# Substitutions in an antibody Fv against a Desulfurella DUF1874 protein

The target was a DUF1874 domain-containing protein from Desulfurella.

Target sequence: MVFLQSLISKNFFDIEILLKFATIHIMVYVLNGPILTNFGLFRYRRITILQAKKILKSSTFISAVGHEATAMLLSDLLEAEIKYNRVAIVMQEGDIAVVFHLLTRLEEGQILSISELCSKDYTLGLLKKLE

Starting Fv, numbered sequentially along each chain: VH: EVQLVQSGAEVKKPGASVKVSCKASGYSITDDDLYWVRQAPGQGLEWIGEIFFEVSQINFNEKFKSRATLTVDTSTSTAYLELSSLRSEDTAVYYCAREDDEGYWGQGTLVTVSS VL: DIQMTQSPSSLSASVGDRVTITCKASQNIYRDLAWFQQKPGKAPKGLIYSARILQSGVPSRFSGSGSGTDFTLTISSLQPEDFATYYCQQGVYIPITFGQGTKVEIK

Folding the sequences together gives this model.
């Protein structure tokens, strides 16, 4: 429902785009890691911190971040309440996910501050289930 | 292959409006975010705004918010920037750009505003 | 607005030289910095995103480093096709802002 209200805002696209989205229930997730084990066609592309923040601010989302330290780090980074939540998710057509992937291997139990993250390689991605 | 092809150069008087088009080919224009940047002669780059299709959000540089409109026509895979109440300082090359690993940009559209 | 200040504004160099361009952000932008190359009469071309990751097809003589507020683009051995203007861009705060550019000219 939040998606439809966002589309009606005074800064939105033409009516054809609105009609397509009005018939789809879209969920937004936050994931730690770019790997999904599921069937289907996905598109995965990089996004900026700004884009990730905009996605999470404009939509109700479900955290699937299964490590408390990562959830805390992401909450600080993206300025959103990203809870520790060890769940399996099933993405449906049209669903999207903000995906955090730290490219540097960490020792078990290691916690990073935001300043420490600045020195590490990481990616933020947008995963979209197309089919 | 992905291409962004923009409309041709425009000459306008102060107070008029201009509408620059940006046609995507090789992909559906709603598959990736699109942003607009301008460059005054001999100057650097200035971000105007963007369409973030994933959440149907348009964001503007506050400098342009009252005068700029961003639209898209999905049937023709074409995005538009309309800038109203033109002033001489709006003389610039206007670019559309797609944010991805390849960094595709349109060829630019020169808009000249002169009395 | 986040100010992005490049140094130097211009430089002259010979083919084969090592060229270093710096970009300073007025506040922390983490690693969300991109570098662009622009040749006269052409649209900008992306070189580096996330401070150090090369765009597809960009030669390995280009490298980026830095985080937080201080960033560097390095061309290890300047080639004839590298004479251009280079811009940095921050991707964290609206409005998205660019550095003023650094023109690399043949000596």
């Amino acid at each position: 429902m939040v998606f439809l209200q966002s589309l009606i805002s005074k800064n939105f696209f033409d009516i054809e785009i609105l009609l397509k989205f009005a018939t789809i229930h879209i969920m937004v997730y936050v994931l730690n890691g770019p790997i999904l084990t599921n069937f289907g066609l996905f598109r995965y592309r990089r996004i900026t911190i700004l884009q990730a923040k905009k996605i999470l601010k404009s939509s109700t989302f479900i955290s699937a971040v299964g490590h408390e330290a990562t959830a805390m780090l992401l909450s600080d980074l993206l300025e959103a309440e990203i809870k520790y939540n060890r769940v399996a998710i099933v993405m449906q057509e049209g669903d999207i996910a903000v995906v955090f992937h730290l490219l540097t291997r960490l020792e078990e139990g290691q916690i990073l501050s935001i300043s420490e993250l600045c020195s590490k390689d990481y990616t933020l991605g947008l995963l979209k289930k197309l089919e | 292959e992905v291409q962004l092809v923009q409309s041709g150069a425009e000459v306008k008087k102060p107070g008029a409006s201009v509408k620059v088009s940006c046609k995507a080919s090789g992909y559906s224009i709603t598959d990736d975010d699109l942003y607009w940047v301008r460059q005054a002669p001999g100057q650097g780059l200035e971000w105007i705004g963007e369409i973030f299709f994933e959440v149907s959000q348009i964001n503007f540089n506050e400098k342009f918010k009252s005068r700029a409109t961003l639209t898209v026509d999905t049937s023709t895979s074409t995005a538009y920037l309309e800038l109203s109440s033109l002033r001489s300082e709006d003389t610039a090359v206007y670019y559309c750009a797609r944010e991805d690993d390849e960094g595709y940009w349109g060829q630019g559209t020169l808009v000249t505003v002169s009395s | 607005d986040i100010q992005m200040t490049q140094s130097p504004s211009s430089l002259s160099a010979s083919v084969g030289d090592r060229v270093t361009i710096t970009c300073k952000a007025s506040q922390n932008i983490y690693r969300d910095l991109a570098w662009f190359q622009q040749k006269p009469g052409k649209a900008p071309k992306g070189l580096i995103y996330s401070a150090r990751i090369l765009q597809s097809g960009v030669p390995s003589r280009f490298s980026g480093s830095g985080s937080g507020t201080d960033f560097t683009l390095t061309i290890s051995s300047l080639q004839p096709e590298d004479f251009a203007t280079y811009y940095c861009q921050q991707g964290v705060y609206i409005p998205i802002t660019f550095g003023q550019g650094t023109k690399v000219e043949i000596k």

None of these antibodies was made or assayed, and all structures and binding outcomes are computed.

1. The mutant bearing heavy-chain I58T with light-chain D32N and R52I likely formed a looser complex than the template, meaning the best design so far. Heavy-chain Ile58 had rested on target Phe12. Light-chain Asp32 had lain against target Thr48 and Ile49, hydrogen-bonding to the latter's backbone, and light-chain Arg52 had paired with target Asp121. The mutant could not be placed reliably, so the cause stayed unresolved.

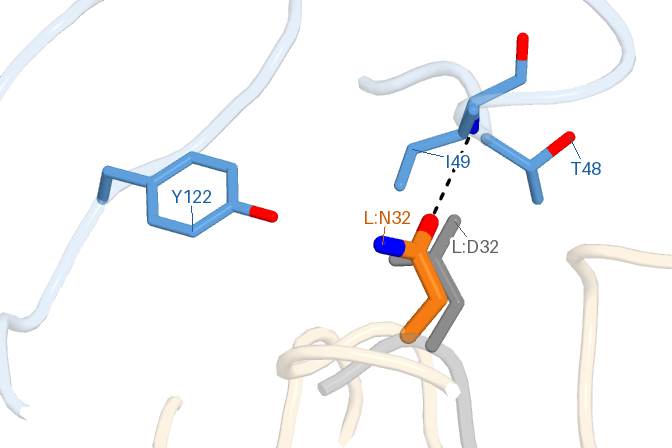
Light-chain D32N near target Thr48, Ile49 and Tyr122, with the old side chain gray, the new one orange and target residues blue. The close-ups each come from a single predicted structure, whose polar contacts are dashed; the text counts only contacts that most of the models share.

2. With heavy-chain V55L and light-chain D32K, predicted binding was weaker than in the template. Heavy-chain Val55 had touched target Ile55, and the new leucine remained hydrophobic, whereas the lysine reversed a charge beside target Thr48 and Ile49. No dependable structure emerged to separate their effects.

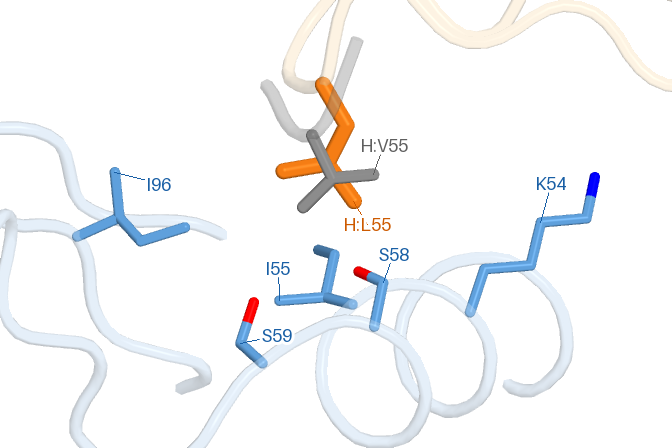
Heavy-chain V55L near target Lys54, Ile55 and Ser58.

3. Light-chain R31H and R52K were computed to favor binding, and this mutant became the template. Both arginines had formed salt bridges with target Asp121, and Lys52 preserved its bridge. His31 gave up the other but kept the hydrogen bond to the target's Cys118 backbone, added one to the Lys120 backbone and nestled against Cys118 and Tyr122. A compact ring may have suited this spot, though neither substitution was tried alone.

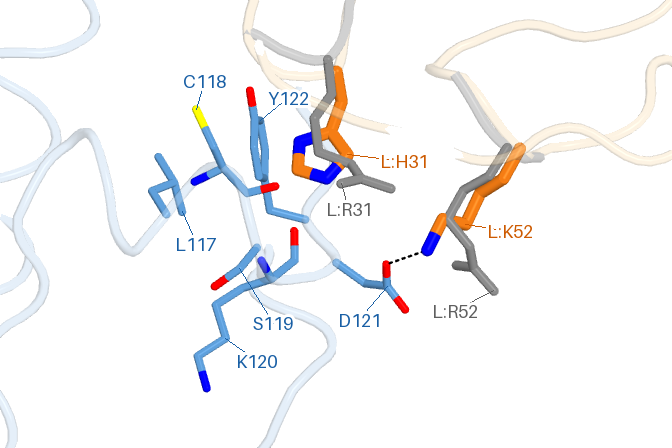
Light-chain R31H and R52K near target Cys118, Lys120, Asp121 and Tyr122.

4. For heavy-chain D33E and D100G, predicted affinity was about level, and the template stayed. The longer Glu33 kept the hydrogen bond to target Gln51 but moved its salt bridge from target Arg45 to Lys54, plausibly an even trade. Neither residue at heavy-chain 100 held a lasting contact. The binder shifted, and light-chain His31 lost its bond to the target's Lys120 backbone.

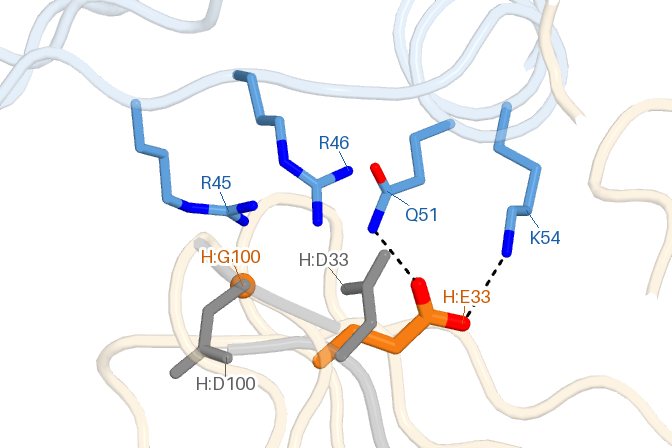
Heavy-chain D33E and D100G near target Arg45, Arg46, Gln51 and Lys54.

5. Light-chain Y30E and Y49S greatly worsened predicted binding. Tyr30 had covered a hydrophobic patch formed by target Ile49, Leu77, Ile114 and Cys118, while Tyr49 had leaned on target Arg46. Burying a carboxylate in that patch would probably be costly, but the mutant gave no trustworthy pose to confirm this.

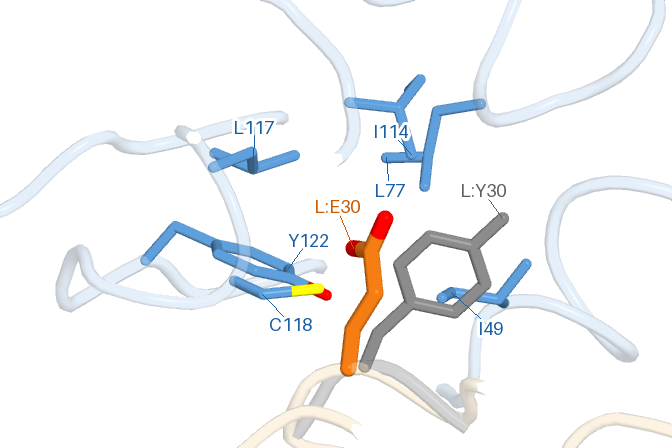
Light-chain Y30E, laid onto the template's pose, near target Ile49, Leu77, Ile114 and Cys118.

6. Light-chain Y49V and Y93D gave a better predicted binder, which became the template. Val49 only grazed target Arg46, and Asp93, like the tyrosine before it, scarcely reached target Leu50, so direct contacts did not explain the gain. The light chain's third binding loop may have settled better, since the backbones of its Gly91 and Val92 gained hydrogen bonds to target Leu50 and Lys53, respectively.

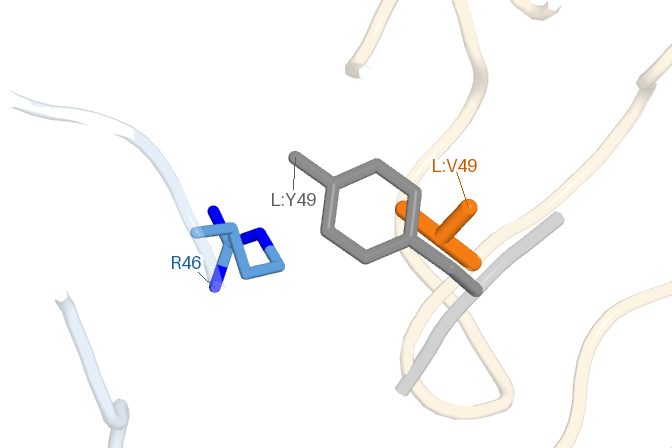
Light-chain Y49V beside target Arg46.

7. The complex with light-chain D32E and I94F was likely about as tight as with the template, which was retained. Glu32 preserved the aspartate's contacts with target Thr48 and Ile49 and added a hydrogen bond to target Tyr122. Phe94 lay against target Leu50 and Lys54, as isoleucine had. Both sites apparently had room for a larger side chain.

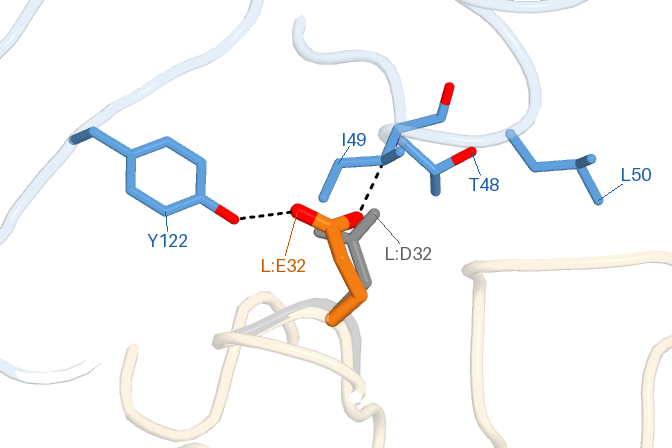
Light-chain D32E near target Thr48, Ile49 and Tyr122.

8. In the mutant with heavy-chain D33N and light-chain I94E, modelled binding was stronger, making it the new template. Heavy-chain Asn33 replaced the salt bridge to target Arg45 with a hydrogen bond and let go of target Gln51. Light-chain Glu94 still lay along target Leu50 and Lys54, and now also formed a salt bridge with that lysine. Glutamate may fit here because its methylenes provide packing while its tip meets the charge, though the gain belonged to the pair.

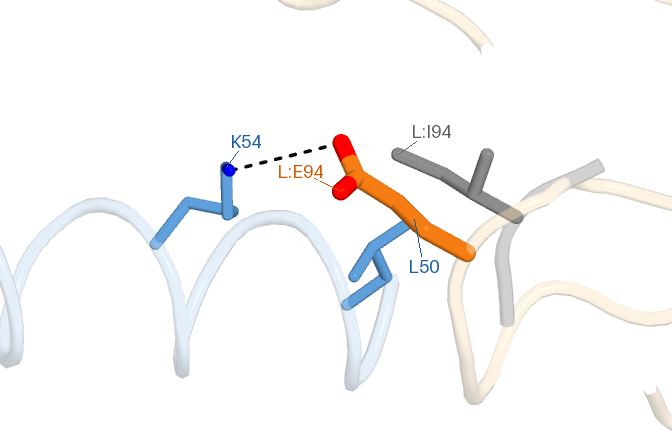
Light-chain I94E beside target Leu50 and Lys54.

9. Heavy-chain I58P and light-chain V92I had a negative computed effect on binding. Light-chain Ile92 repeated valine's contacts with target Ile49 and Lys53, and heavy-chain 58 had no persistent contact before or after. Neighboring heavy-chain Gln57, however, lost its hydrogen bonds to target Ser58 and the Lys54 backbone, possibly because proline constrained the local backbone.

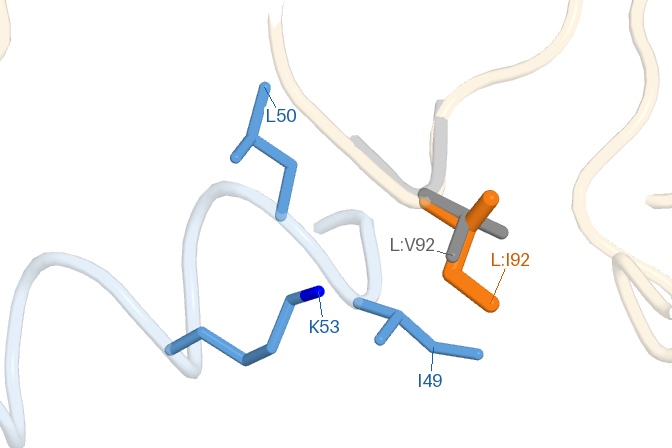
Light-chain V92I near target Ile49, Leu50 and Lys53.

10. With light-chain D32F and I53L, predicted affinity fell. Phe32 touched target Ile49 and Tyr122 but lost the Thr48 contact and the hydrogen bond to the Ile49 backbone, which a plain ring cannot make. Light-chain His31 also lost its bond to the target's Cys118 backbone. Leu53 remained as marginal to target Arg46 as isoleucine had been, making the phenylalanine the likelier cause.

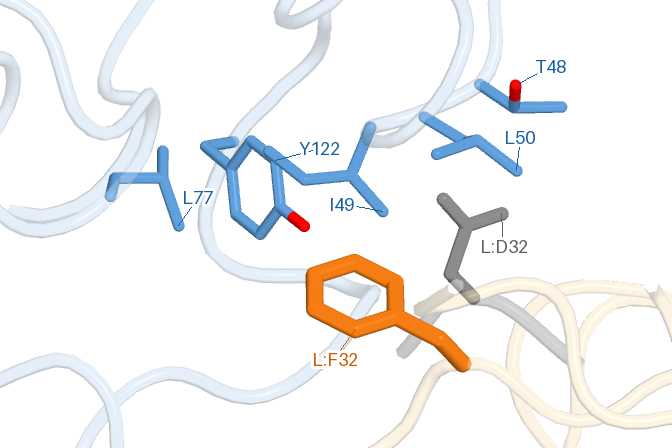
Light-chain D32F near target Thr48, Ile49 and Tyr122.

11. Heavy-chain V55I and D100S with light-chain Y30L improved predicted binding and were carried into the template. Light-chain Leu30 kept the tyrosine's hydrophobic partners and also reached target Leu117. Heavy-chain Ile55 stayed on target Ile55, left Ile96 and picked up Lys54 and Ser58, while heavy-chain 100 remained without a stable partner. Heavy-chain Glu50 gained a salt bridge to target Lys54. Better aliphatic fit was a plausible contributor, although no substitution was isolated.

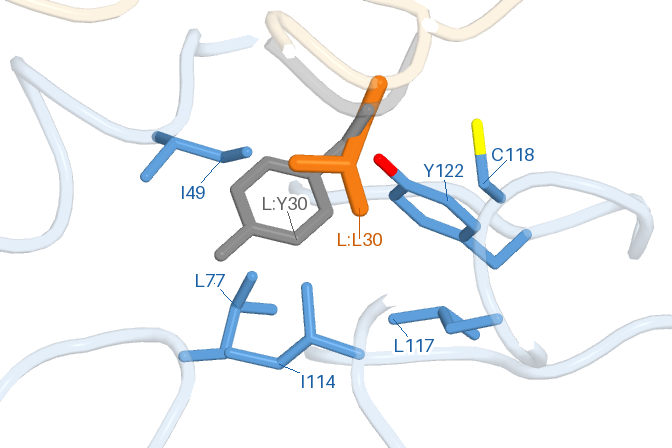
Light-chain Y30L near target Ile49, Leu77, Ile114, Leu117 and Cys118.

12. Heavy-chain I55F and light-chain I53E made a worse predicted binder. Light-chain Glu53 turned a nonpolar contact with target Arg46 into a salt bridge. Heavy-chain Phe55 kept target Ile55 but traded Lys54 and Ser58 for Val28 and Ile96. The ring may have displaced the heavy chain, whose Glu50 lost its bridge to target Lys54 and whose Asp31 lost its packing and backbone hydrogen bond with target Arg43.

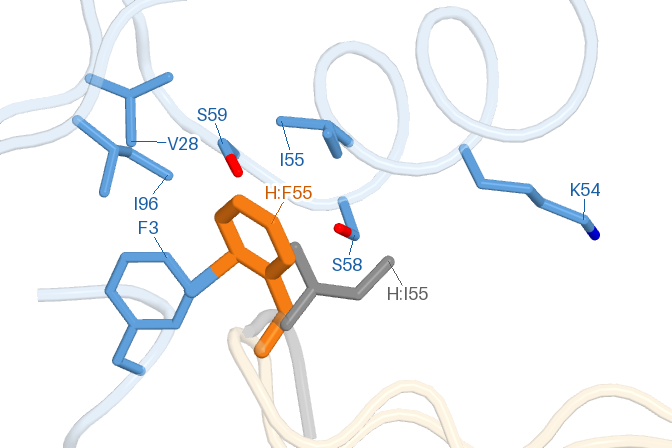
Heavy-chain I55F near target Val28, Lys54, Ile55, Ser58 and Ile96.

13. Light-chain H31R and V49Y, both reversions, likely left the complex about as tight, and the template stood. Arg31 exchanged histidine's contacts with target Cys118 and Tyr122 for a Lys120 backbone hydrogen bond and an Asp121 salt bridge. Tyr49 leaned on target Arg46 again, while light-chain Leu30 slipped off target Leu77 and Leu117. Neither His31 nor Val49 therefore seemed essential in this background.

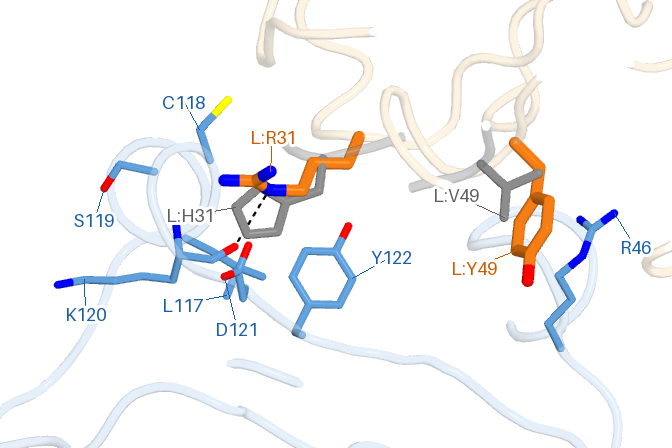
Light-chain H31R and V49Y near target Arg46, Cys118, Lys120, Asp121 and Tyr122.

14. In the mutant with heavy-chain I55Y and light-chain V92M, binding was predicted to be weaker. Light-chain Met92 gained contact with target Ile49 and a backbone hydrogen bond to target Lys53. Heavy-chain Tyr55, like phenylalanine, left target Lys54 and Ser58 for Ile96, and heavy-chain Glu50 again lost its salt bridge. Heavy-chain Asn33 also released target Arg45. The repeated pattern suggested that aromatic bulk at 55 disturbed the surrounding polar contacts.

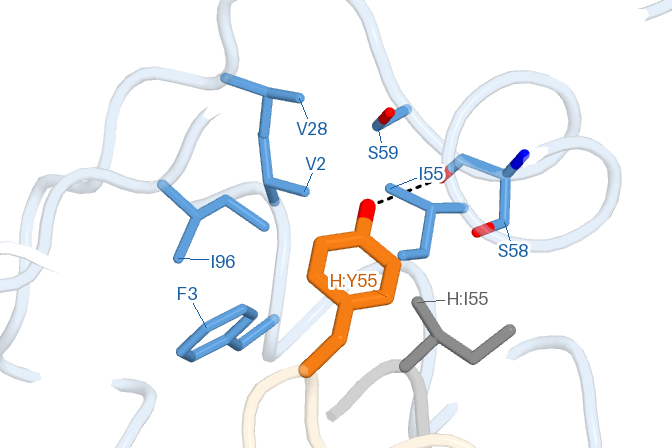
Heavy-chain I55Y near target Ile55, Ser58 and Ile96.

15. Heavy-chain D32Y and S56N with light-chain L30Y were computed to be roughly neutral and were not kept. Heavy-chain Tyr32 lay against target Arg45 in place of a salt bridge, and heavy-chain 56 stayed unengaged. Light-chain Tyr30 covered the hydrophobic patch except target Leu117, while light-chain His31 regained contacts with target Cys118 and Lys120. The patch appeared to accept either leucine or tyrosine.

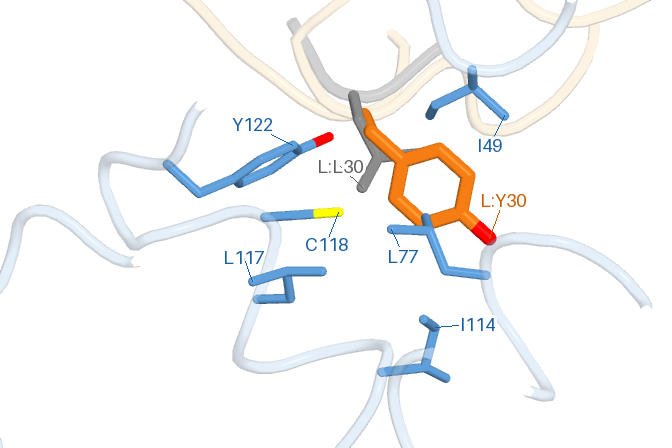
Light-chain L30Y near target Ile49, Leu77, Ile114, Leu117 and Cys118.

16. For heavy-chain D31K and light-chain D32Y, predicted affinity held about steady, leaving the template unchanged. Heavy-chain Lys31 kept its packing and backbone hydrogen bond with target Arg43 but faced a like charge, and heavy-chain Asp32 lost its bridge to target Arg45. Light-chain Tyr32 gave up the bond to the target's Ile49 backbone but stayed against Thr48 and Ile49, and both touched and hydrogen-bonded to Tyr122. That bond, unavailable to phenylalanine, may have helped offset the losses.

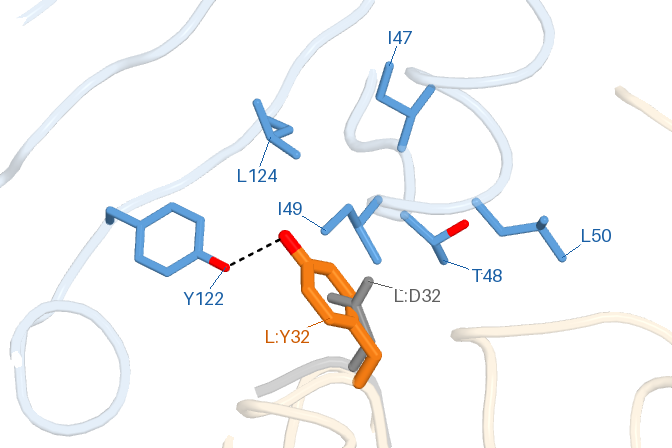
Light-chain D32Y near target Thr48, Ile49 and Tyr122.

The best design was mutant 11, predicted to bind far better than the starting Fv, with a confidently modelled interface. It carried heavy-chain D33N, V55I and D100S, and light-chain Y30L, R31H, Y49V, R52K, Y93D and I94E.

Final Fv: VH: EVQLVQSGAEVKKPGASVKVSCKASGYSITDDNLYWVRQAPGQGLEWIGEIFFEISQINFNEKFKSRATLTVDTSTSTAYLELSSLRSEDTAVYYCARESDEGYWGQGTLVTVSS VL: DIQMTQSPSSLSASVGDRVTITCKASQNILHDLAWFQQKPGKAPKGLIVSAKILQSGVPSRFSGSGSGTDFTLTISSLQPEDFATYYCQQGVDEPITFGQGTKVEIK

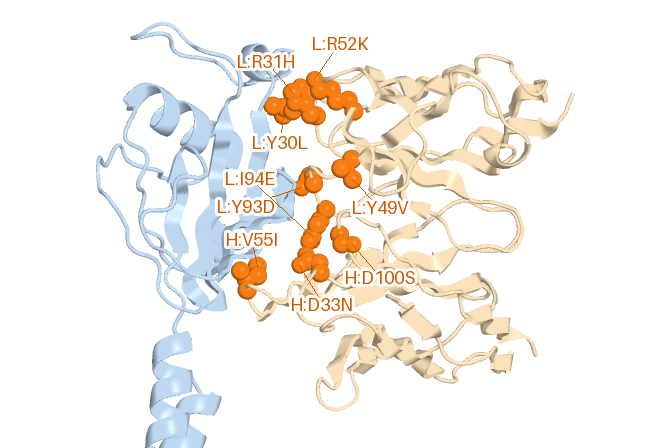
The final complex, with the target pale blue, the binder pale orange and side chains that differ from the start as orange spheres.

The predictions favored a binder that combined hydrophobic packing with acidic partners for the target's basic residues. Light-chain 30 suited leucine or tyrosine over target Ile49, Leu77, Ile114 and Cys118. Heavy-chain Phe52 and an isoleucine or valine at 55 covered target Ile55, and light-chain Ile96 met target Leu50. Heavy-chain Asp31, Asp32, Glu54 and Asp101 engaged target Arg43, Arg45 and Arg46, although the bridges from 31 and 32 seemed replaceable. Heavy-chain Glu50 and light-chain Glu94 paired with target Lys54.

Elsewhere on the light chain, the models favored a basic residue at 52 for target Asp121, histidine or arginine at 31 for the backbone around target Cys118 and Lys120, and aspartate, glutamate or tyrosine at 32 for a hydrogen bond to target Ile49 or Tyr122. The substitutions to avoid, each judged only in combination, were glutamate at light-chain 30, phenylalanine, lysine or asparagine at light-chain 32, aromatic rings at heavy-chain 55 and proline at heavy-chain 58.